A lone arginine stands out among the aromatic and acidic side chains at one site on the SH3b domain-containing protein from Streptomyces caelestis. That site is the target for an 81-residue helical minibinder.

The target sequence: MFASAAGFKCQPTSHDYMVVKEKAAVHAGFSANARVVDYVYKNNKVHAYWDCTNSSGNPWVCIGSCRVDDESISGRWVYRGNLKG

The starting binder: MSARDARKLQLMIQLIINIFEEYQHKMKDLQEAAAQGMSPQEVQQQAQKIQQEFEREMARSLDDLEKFLKKIAAKEAAAKN

The arginine is the target's R67, and it meets both the binder's first and second helices. The first helix also runs past the target's F2, W50 and Y49. All the structures here are computed, and every gain or loss in binding reflects a model's assessment of the interface, with nothing measured in a lab.

## Step 1: Alanine at 21

What happens with E to A at position 21, where the binder's first helix rests a glutamate against the target's Y49?

The mutant is predicted to bind better and becomes the best design so far. Alanine still touches Y49, which suggests that a methyl group is enough beside this ring and a long, charged side chain is a burden.

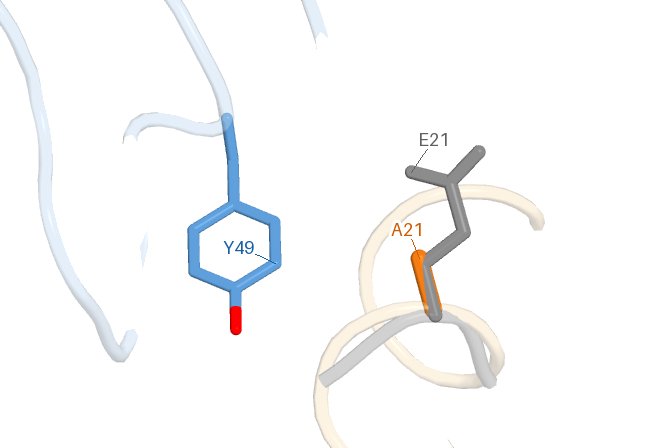
E to A at position 21 beside the target's Y49, with the old side chain gray, the new one orange and target residues blue. These views use one predicted model apiece and draw its polar contacts as dashes; the description keeps to bonds found in a majority of the models.

## Step 2: Aromatics at 11 and 22

How about L to W at position 11 with E to F at position 22? The leucine touches the target's F2, while the glutamate lies against Y49 and G64 and hydrogen bonds to the S65 backbone.

Predicted binding is far weaker, so both are dropped. The binder shifts, with tryptophan meeting the target's F2, P12 and W50 and phenylalanine meeting H47. Added bulk or the lost hydrogen bond could be responsible.

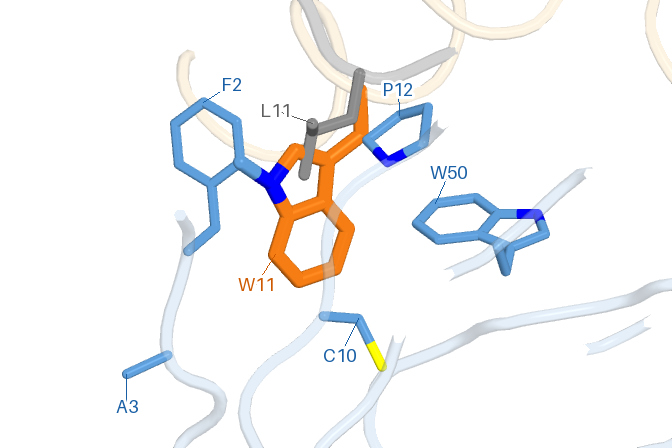
L to W at position 11 near the target's F2, P12 and W50, with the old binder laid onto the new pose.

## Step 3: Glutamate at 8

Does K to E at position 8 matter, given that this first-helix lysine has no consistent contact with the target?

The variant is predicted to bind much worse, and lysine stays. Glutamate finds no steady partner either, so direct contacts don't explain the result. Repulsion from the target's nearby D69 is one possibility.

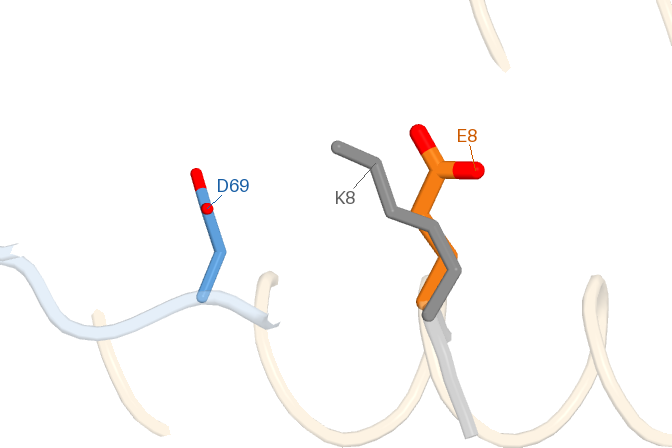
K to E at position 8, with the target's D69.

## Step 4: Lysines at 7 and 22

What follows from R to K at position 7 plus E to K at position 22? The arginine forms a salt bridge with the target's D70 and hydrogen bonds to the A3 backbone. The glutamate holds Y49, G64 and S65.

Predicted binding falls sharply, and the pair is discarded. The model cannot place the binder reliably, leaving no new contacts to interpret. Disturbing two polar anchors at once may be too much.

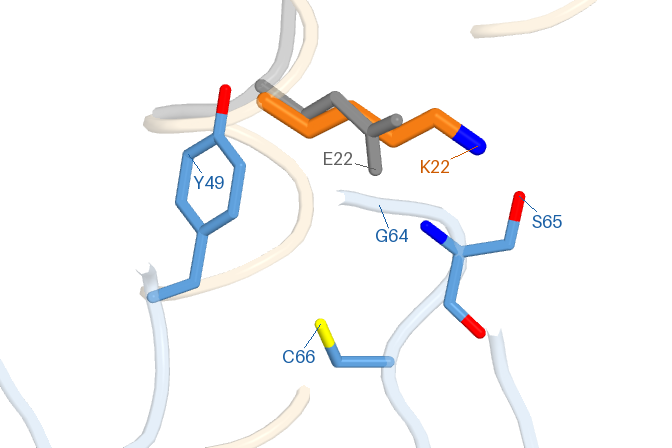
E to K at position 22 near the target's Y49, G64 and S65, with the variant laid onto the earlier design's pose.

## Step 5: Histidine at 21

How does A to H at position 21 fare, replacing the alanine that sits against the target's Y49?

It is predicted to bind far worse, so alanine remains. Histidine makes no lasting contact, although the binder's E53 gains a hydrogen bond to the target's S65. With alanine ahead of both glutamate and histidine, this spot seems to prefer something small.

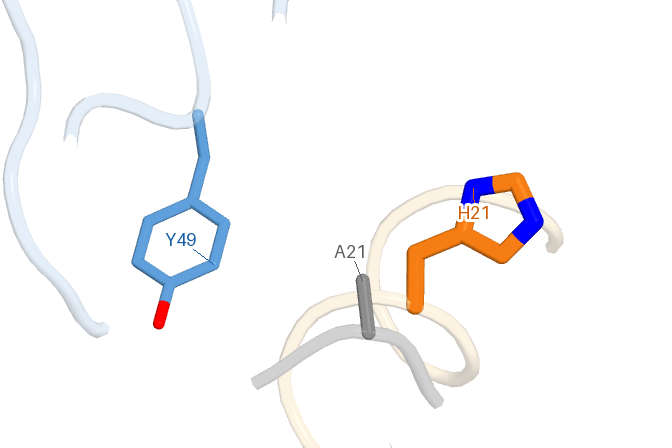
A to H at position 21 beside the target's Y49.

## Step 6: Valine at 11

The binder's L11 leans on the target's F2. What does shortening it, L to V at position 11, do?

Predicted binding becomes much weaker, and leucine is retained. Valine still reaches F2, but the binder's A21 loses touch with the target's Y49. A shorter side chain may change how the whole helix settles.

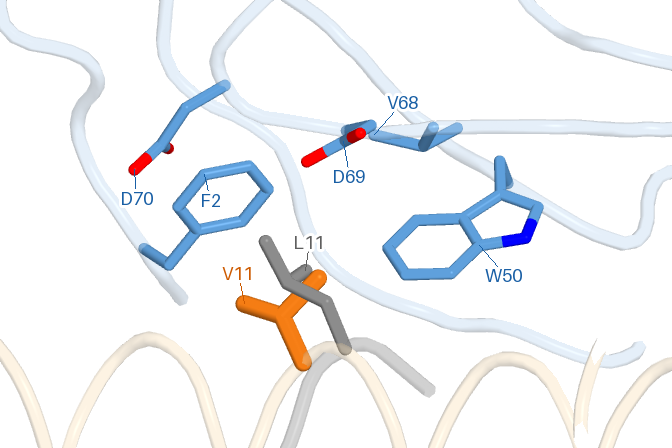
L to V at position 11 among the target's F2, W50 and V68.

## Step 7: Threonine at 15

What about L to T at position 15, where the first helix presses a leucine against the target's R67?

This design is predicted to bind better, and the mutation is carried forward. Threonine keeps the R67 contact. The binder's L11 now also reaches the target's W50 and V68, and the binder's S61 hydrogen bonds to R67. A smaller, more polar residue probably lets both helices fit more closely.

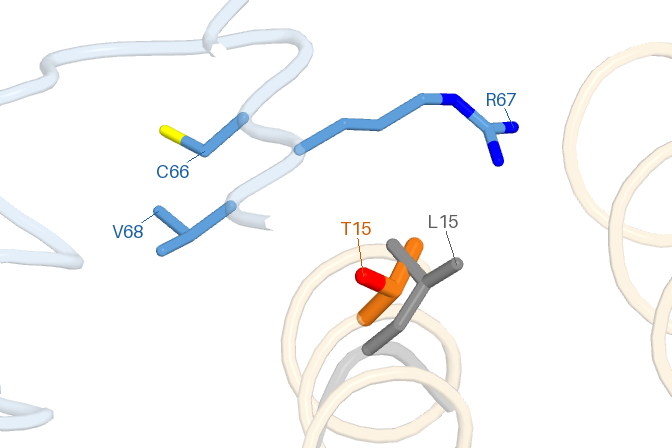
L to T at position 15, with the target's C66, R67 and V68.

## Step 8: Phenylalanine at 15

And if that threonine against the target's R67 becomes a ring, T to F at position 15?

Predicted binding is far weaker, so threonine stays. Phenylalanine touches the target's C66 and R67, but the binder's R60 and S61 lose R67, and its L11 loses the target's V68. Rings can stack well on arginine, yet here bulk appears to displace other partners.

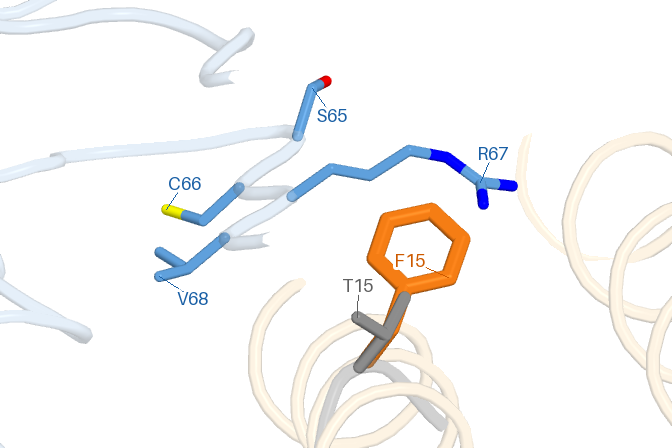
T to F at position 15 near the target's C66, R67 and V68.

## Step 9: Leucine at 14

The binder's Q14 lies against the target's P12 and W50. How do they receive Q to L at position 14?

The mutant is predicted to bind much worse and is set aside. Leucine keeps both contacts and adds the target's F2. Among other rearrangements, however, the binder's L11 loses the target's W50 and V68, and A21 on the binder leaves the target's Y49. The branched side chain may unsettle the surrounding fit.

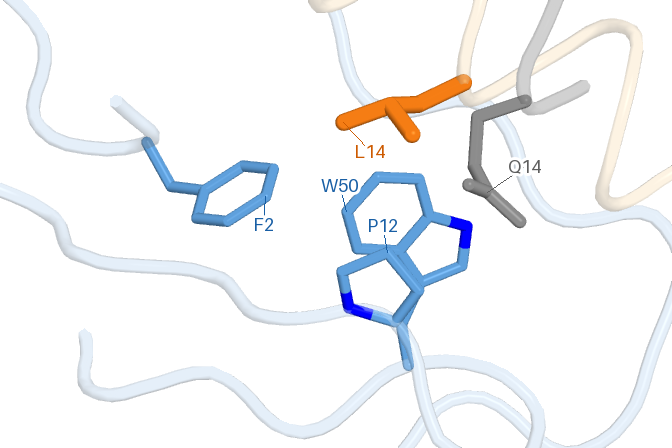
Q to L at position 14, with the target's F2, P12 and W50.

## Step 10: Tryptophan at 10, leucine at 14

What if Q to W at position 10 accompanies Q to L at position 14? The first glutamine touches the target's F2, and the second touches P12 and W50.

Again predicted binding is far weaker, and both glutamines remain. Tryptophan finds no stable contact, leucine keeps P12 and W50, and the binder's A21 loses the target's Y49. Leucine alone was already costly, so tryptophan's share is unclear.

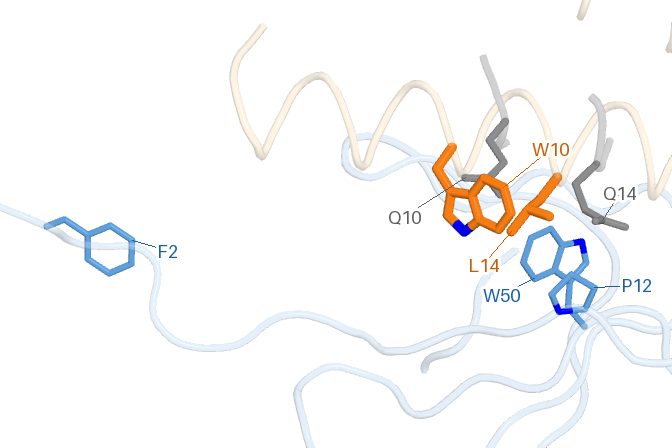
Q to W at position 10 and Q to L at position 14 near the target's F2, P12 and W50.

## Step 11: Methionine at 10

What does Q to M at position 10 do, replacing only the glutamine beside the target's F2?

Predicted binding is about the same, and the mutation is not adopted. Methionine has no regular contact with the target, suggesting that the glutamine's touch on F2 contributes little.

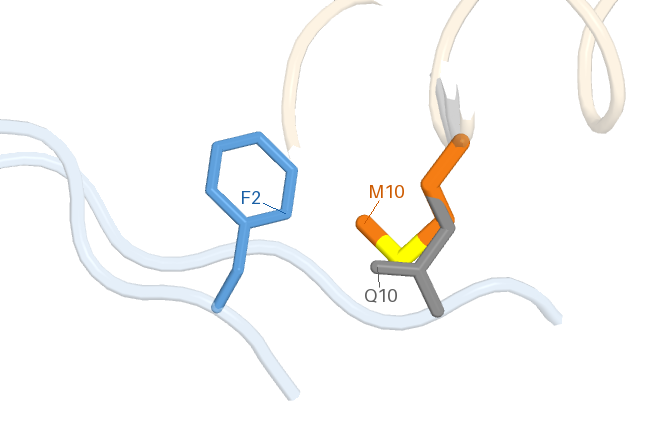
Q to M at position 10 beside the target's F2.

## Step 12: Charges at 11 and 61

How do L to K at position 11 and S to D at position 61 work together? The leucine sits among the target's F2, W50, V68 and D69, while the second-helix serine hydrogen bonds to R67.

The pair is predicted to bind far worse and is dropped. Lysine keeps F2 and forms a salt bridge with the target's D70, and aspartate forms one with R67. Meanwhile the binder's R7 loses its own D70 bridge and its F2 contact. The new charge pairs probably fail to repay what they displace.

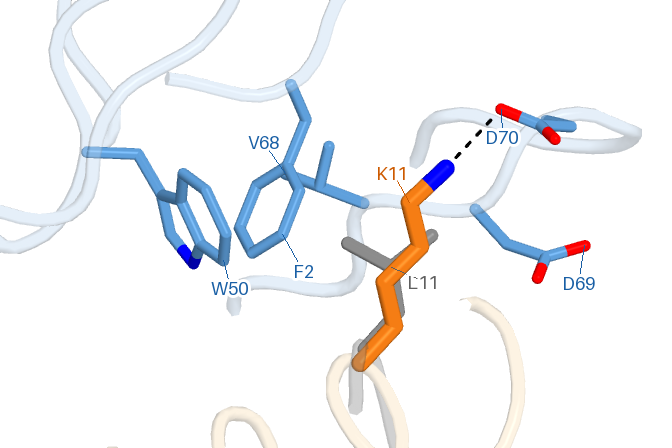
L to K at position 11 among the target's F2, W50, V68, D69 and D70.

## Step 13: Phenylalanine at 53

On the binder's second helix, E53 only grazes the target's S65. What comes of E to F at position 53?

Predicted binding is essentially unchanged, so glutamate stays. Phenylalanine brushes S65 just as lightly, and the position seems too peripheral for this swap to matter.

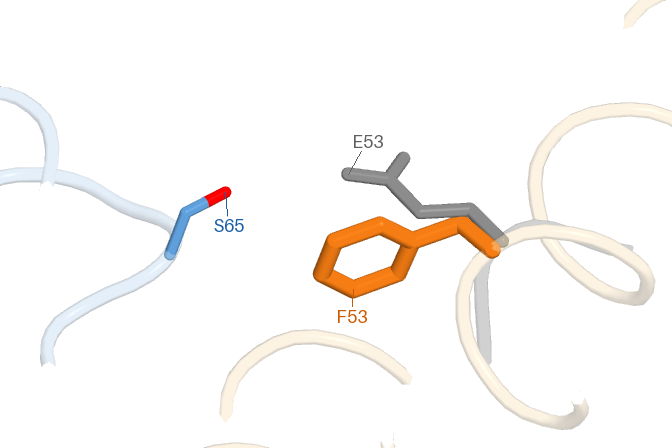
E to F at position 53, with the target's S65.

## Step 14: Glutamine at 7

What is the effect of R to Q at position 7? The arginine now touches the target's F2, hydrogen bonds to the A3 backbone and pairs with D70.

This variant is predicted to bind worse, and arginine is kept. Glutamine only skims A3, and the binder's L11 loses the target's W50. A shorter, neutral side chain apparently cannot replace arginine's reach and charge.

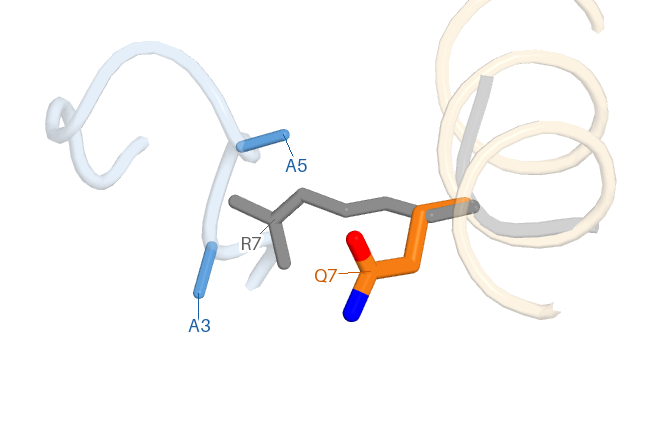
R to Q at position 7 near the target's A3 and A5, with the old binder laid onto the new pose.

## Step 15: Aspartate at 18, methionine at 19

What about N to D at position 18 with I to M at position 19? The asparagine lightly brushes the target's Y49 and W50, and the isoleucine just reaches R67.

Predicted binding is much weaker, so neither is kept. Aspartate hydrogen bonds to W50, methionine has no steady partner, and the binder's R60 stops resting on the target's R67. Placing a charge beside aromatic rings may be costly, but either mutation could be at fault.

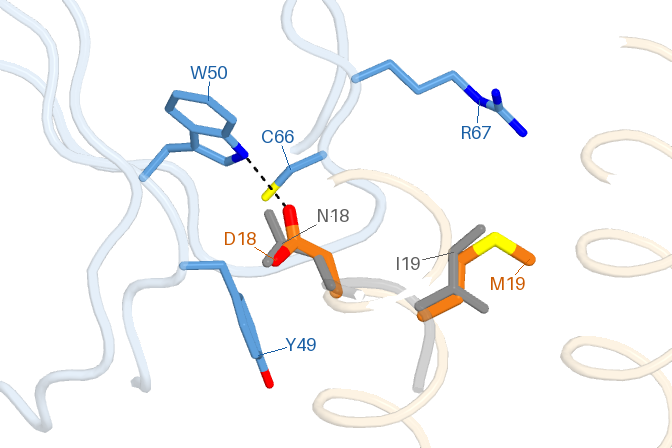
N to D at position 18 and I to M at position 19, with the target's Y49, W50 and R67.

## Step 16: Isoleucine at 11

The binder's L11 contacts the target's F2, W50, V68 and D69. How does its isomer compare, in L to I at position 11?

It is predicted to bind far worse, and leucine stays. Isoleucine retains only F2, and the binder's T15 loses the target's R67. Like valine, isoleucine branches next to the backbone, so shape seems to matter here beyond simple greasiness.

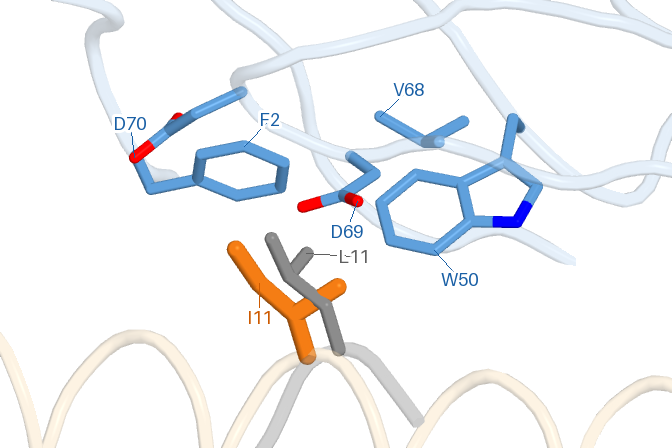
L to I at position 11 among the target's F2, W50, V68 and D69.

## Step 17: Valine at 7

What does R to V at position 7 do, replacing the arginine that engages the target's F2, A3 and D70?

Predicted binding weakens greatly, and the mutation is discarded. Valine touches F2 but makes neither the hydrogen bond nor the salt bridge. As with glutamine, losing those polar links is the likely cost.

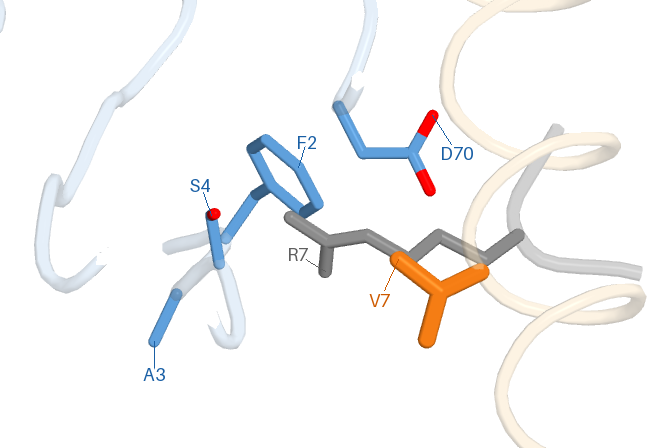
R to V at position 7 near the target's F2, A3 and D70.

## Step 18: Arginine at 8, threonine at 18

How do K to R at position 8 and N to T at position 18 fare together? The lysine has no consistent partner, and the asparagine only grazes the target's Y49 and W50.

The pair is predicted to bind better, and both are kept. Arginine forms a salt bridge with the target's D69, while threonine and the binder's H25 settle against the target's Y49. The binder's L11 gives up the target's W50 and V68. The gains plausibly outweigh that loss, though neither mutation can be credited alone.

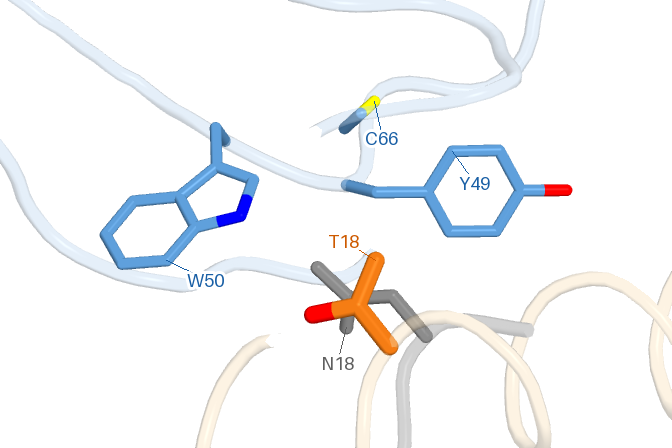
N to T at position 18, with the target's Y49, W50 and C66.

## What this target wants

The best design overall combines K to R at position 8, L to T at position 15, N to T at position 18 and E to A at position 21. It is predicted to bind far better than the starting binder.

Its sequence: MSARDARRLQLMIQTIITIFAEYQHKMKDLQEAAAQGMSPQEVQQQAQKIQQEFEREMARSLDDLEKFLKKIAAKEAAAKN

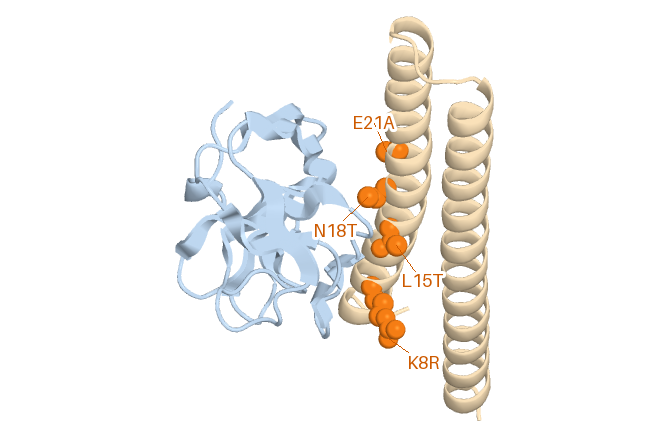
The whole final complex, with the target pale blue, the binder pale orange and side chains that differ from the start shown as orange spheres.

The predictions favor positive charge early in the binder's first helix, facing the target's D69 and D70. Arginine at 7 supplies both a salt bridge and a backbone hydrogen bond, and arginine at 8 adds another bridge. Against the target's F2, P12 and W50, they favor leucine at 11 and glutamine at 14.

Around the target's Y49, the favored binder offers small side chains, alanine at 21 and threonine at 18, though that threonine is tested only together with arginine at 8. The binder's E22 and H25 complete the patch, with E22 hydrogen bonding to the target's backbone. The target's R67 appears best served by a compact threonine at 15, leaving room for the binder's E57, R60 and S61. Binder positions 10 and 53 seem indifferent to the single mutations tried.

The predictions argue against an acid at 8, shorter neutral residues at 7, rings at 15 or 21, leucine at 14, and even close relatives of leucine at 11. On this surface, they reward a side chain that fits alongside its neighbors over one that is simply larger or more hydrophobic.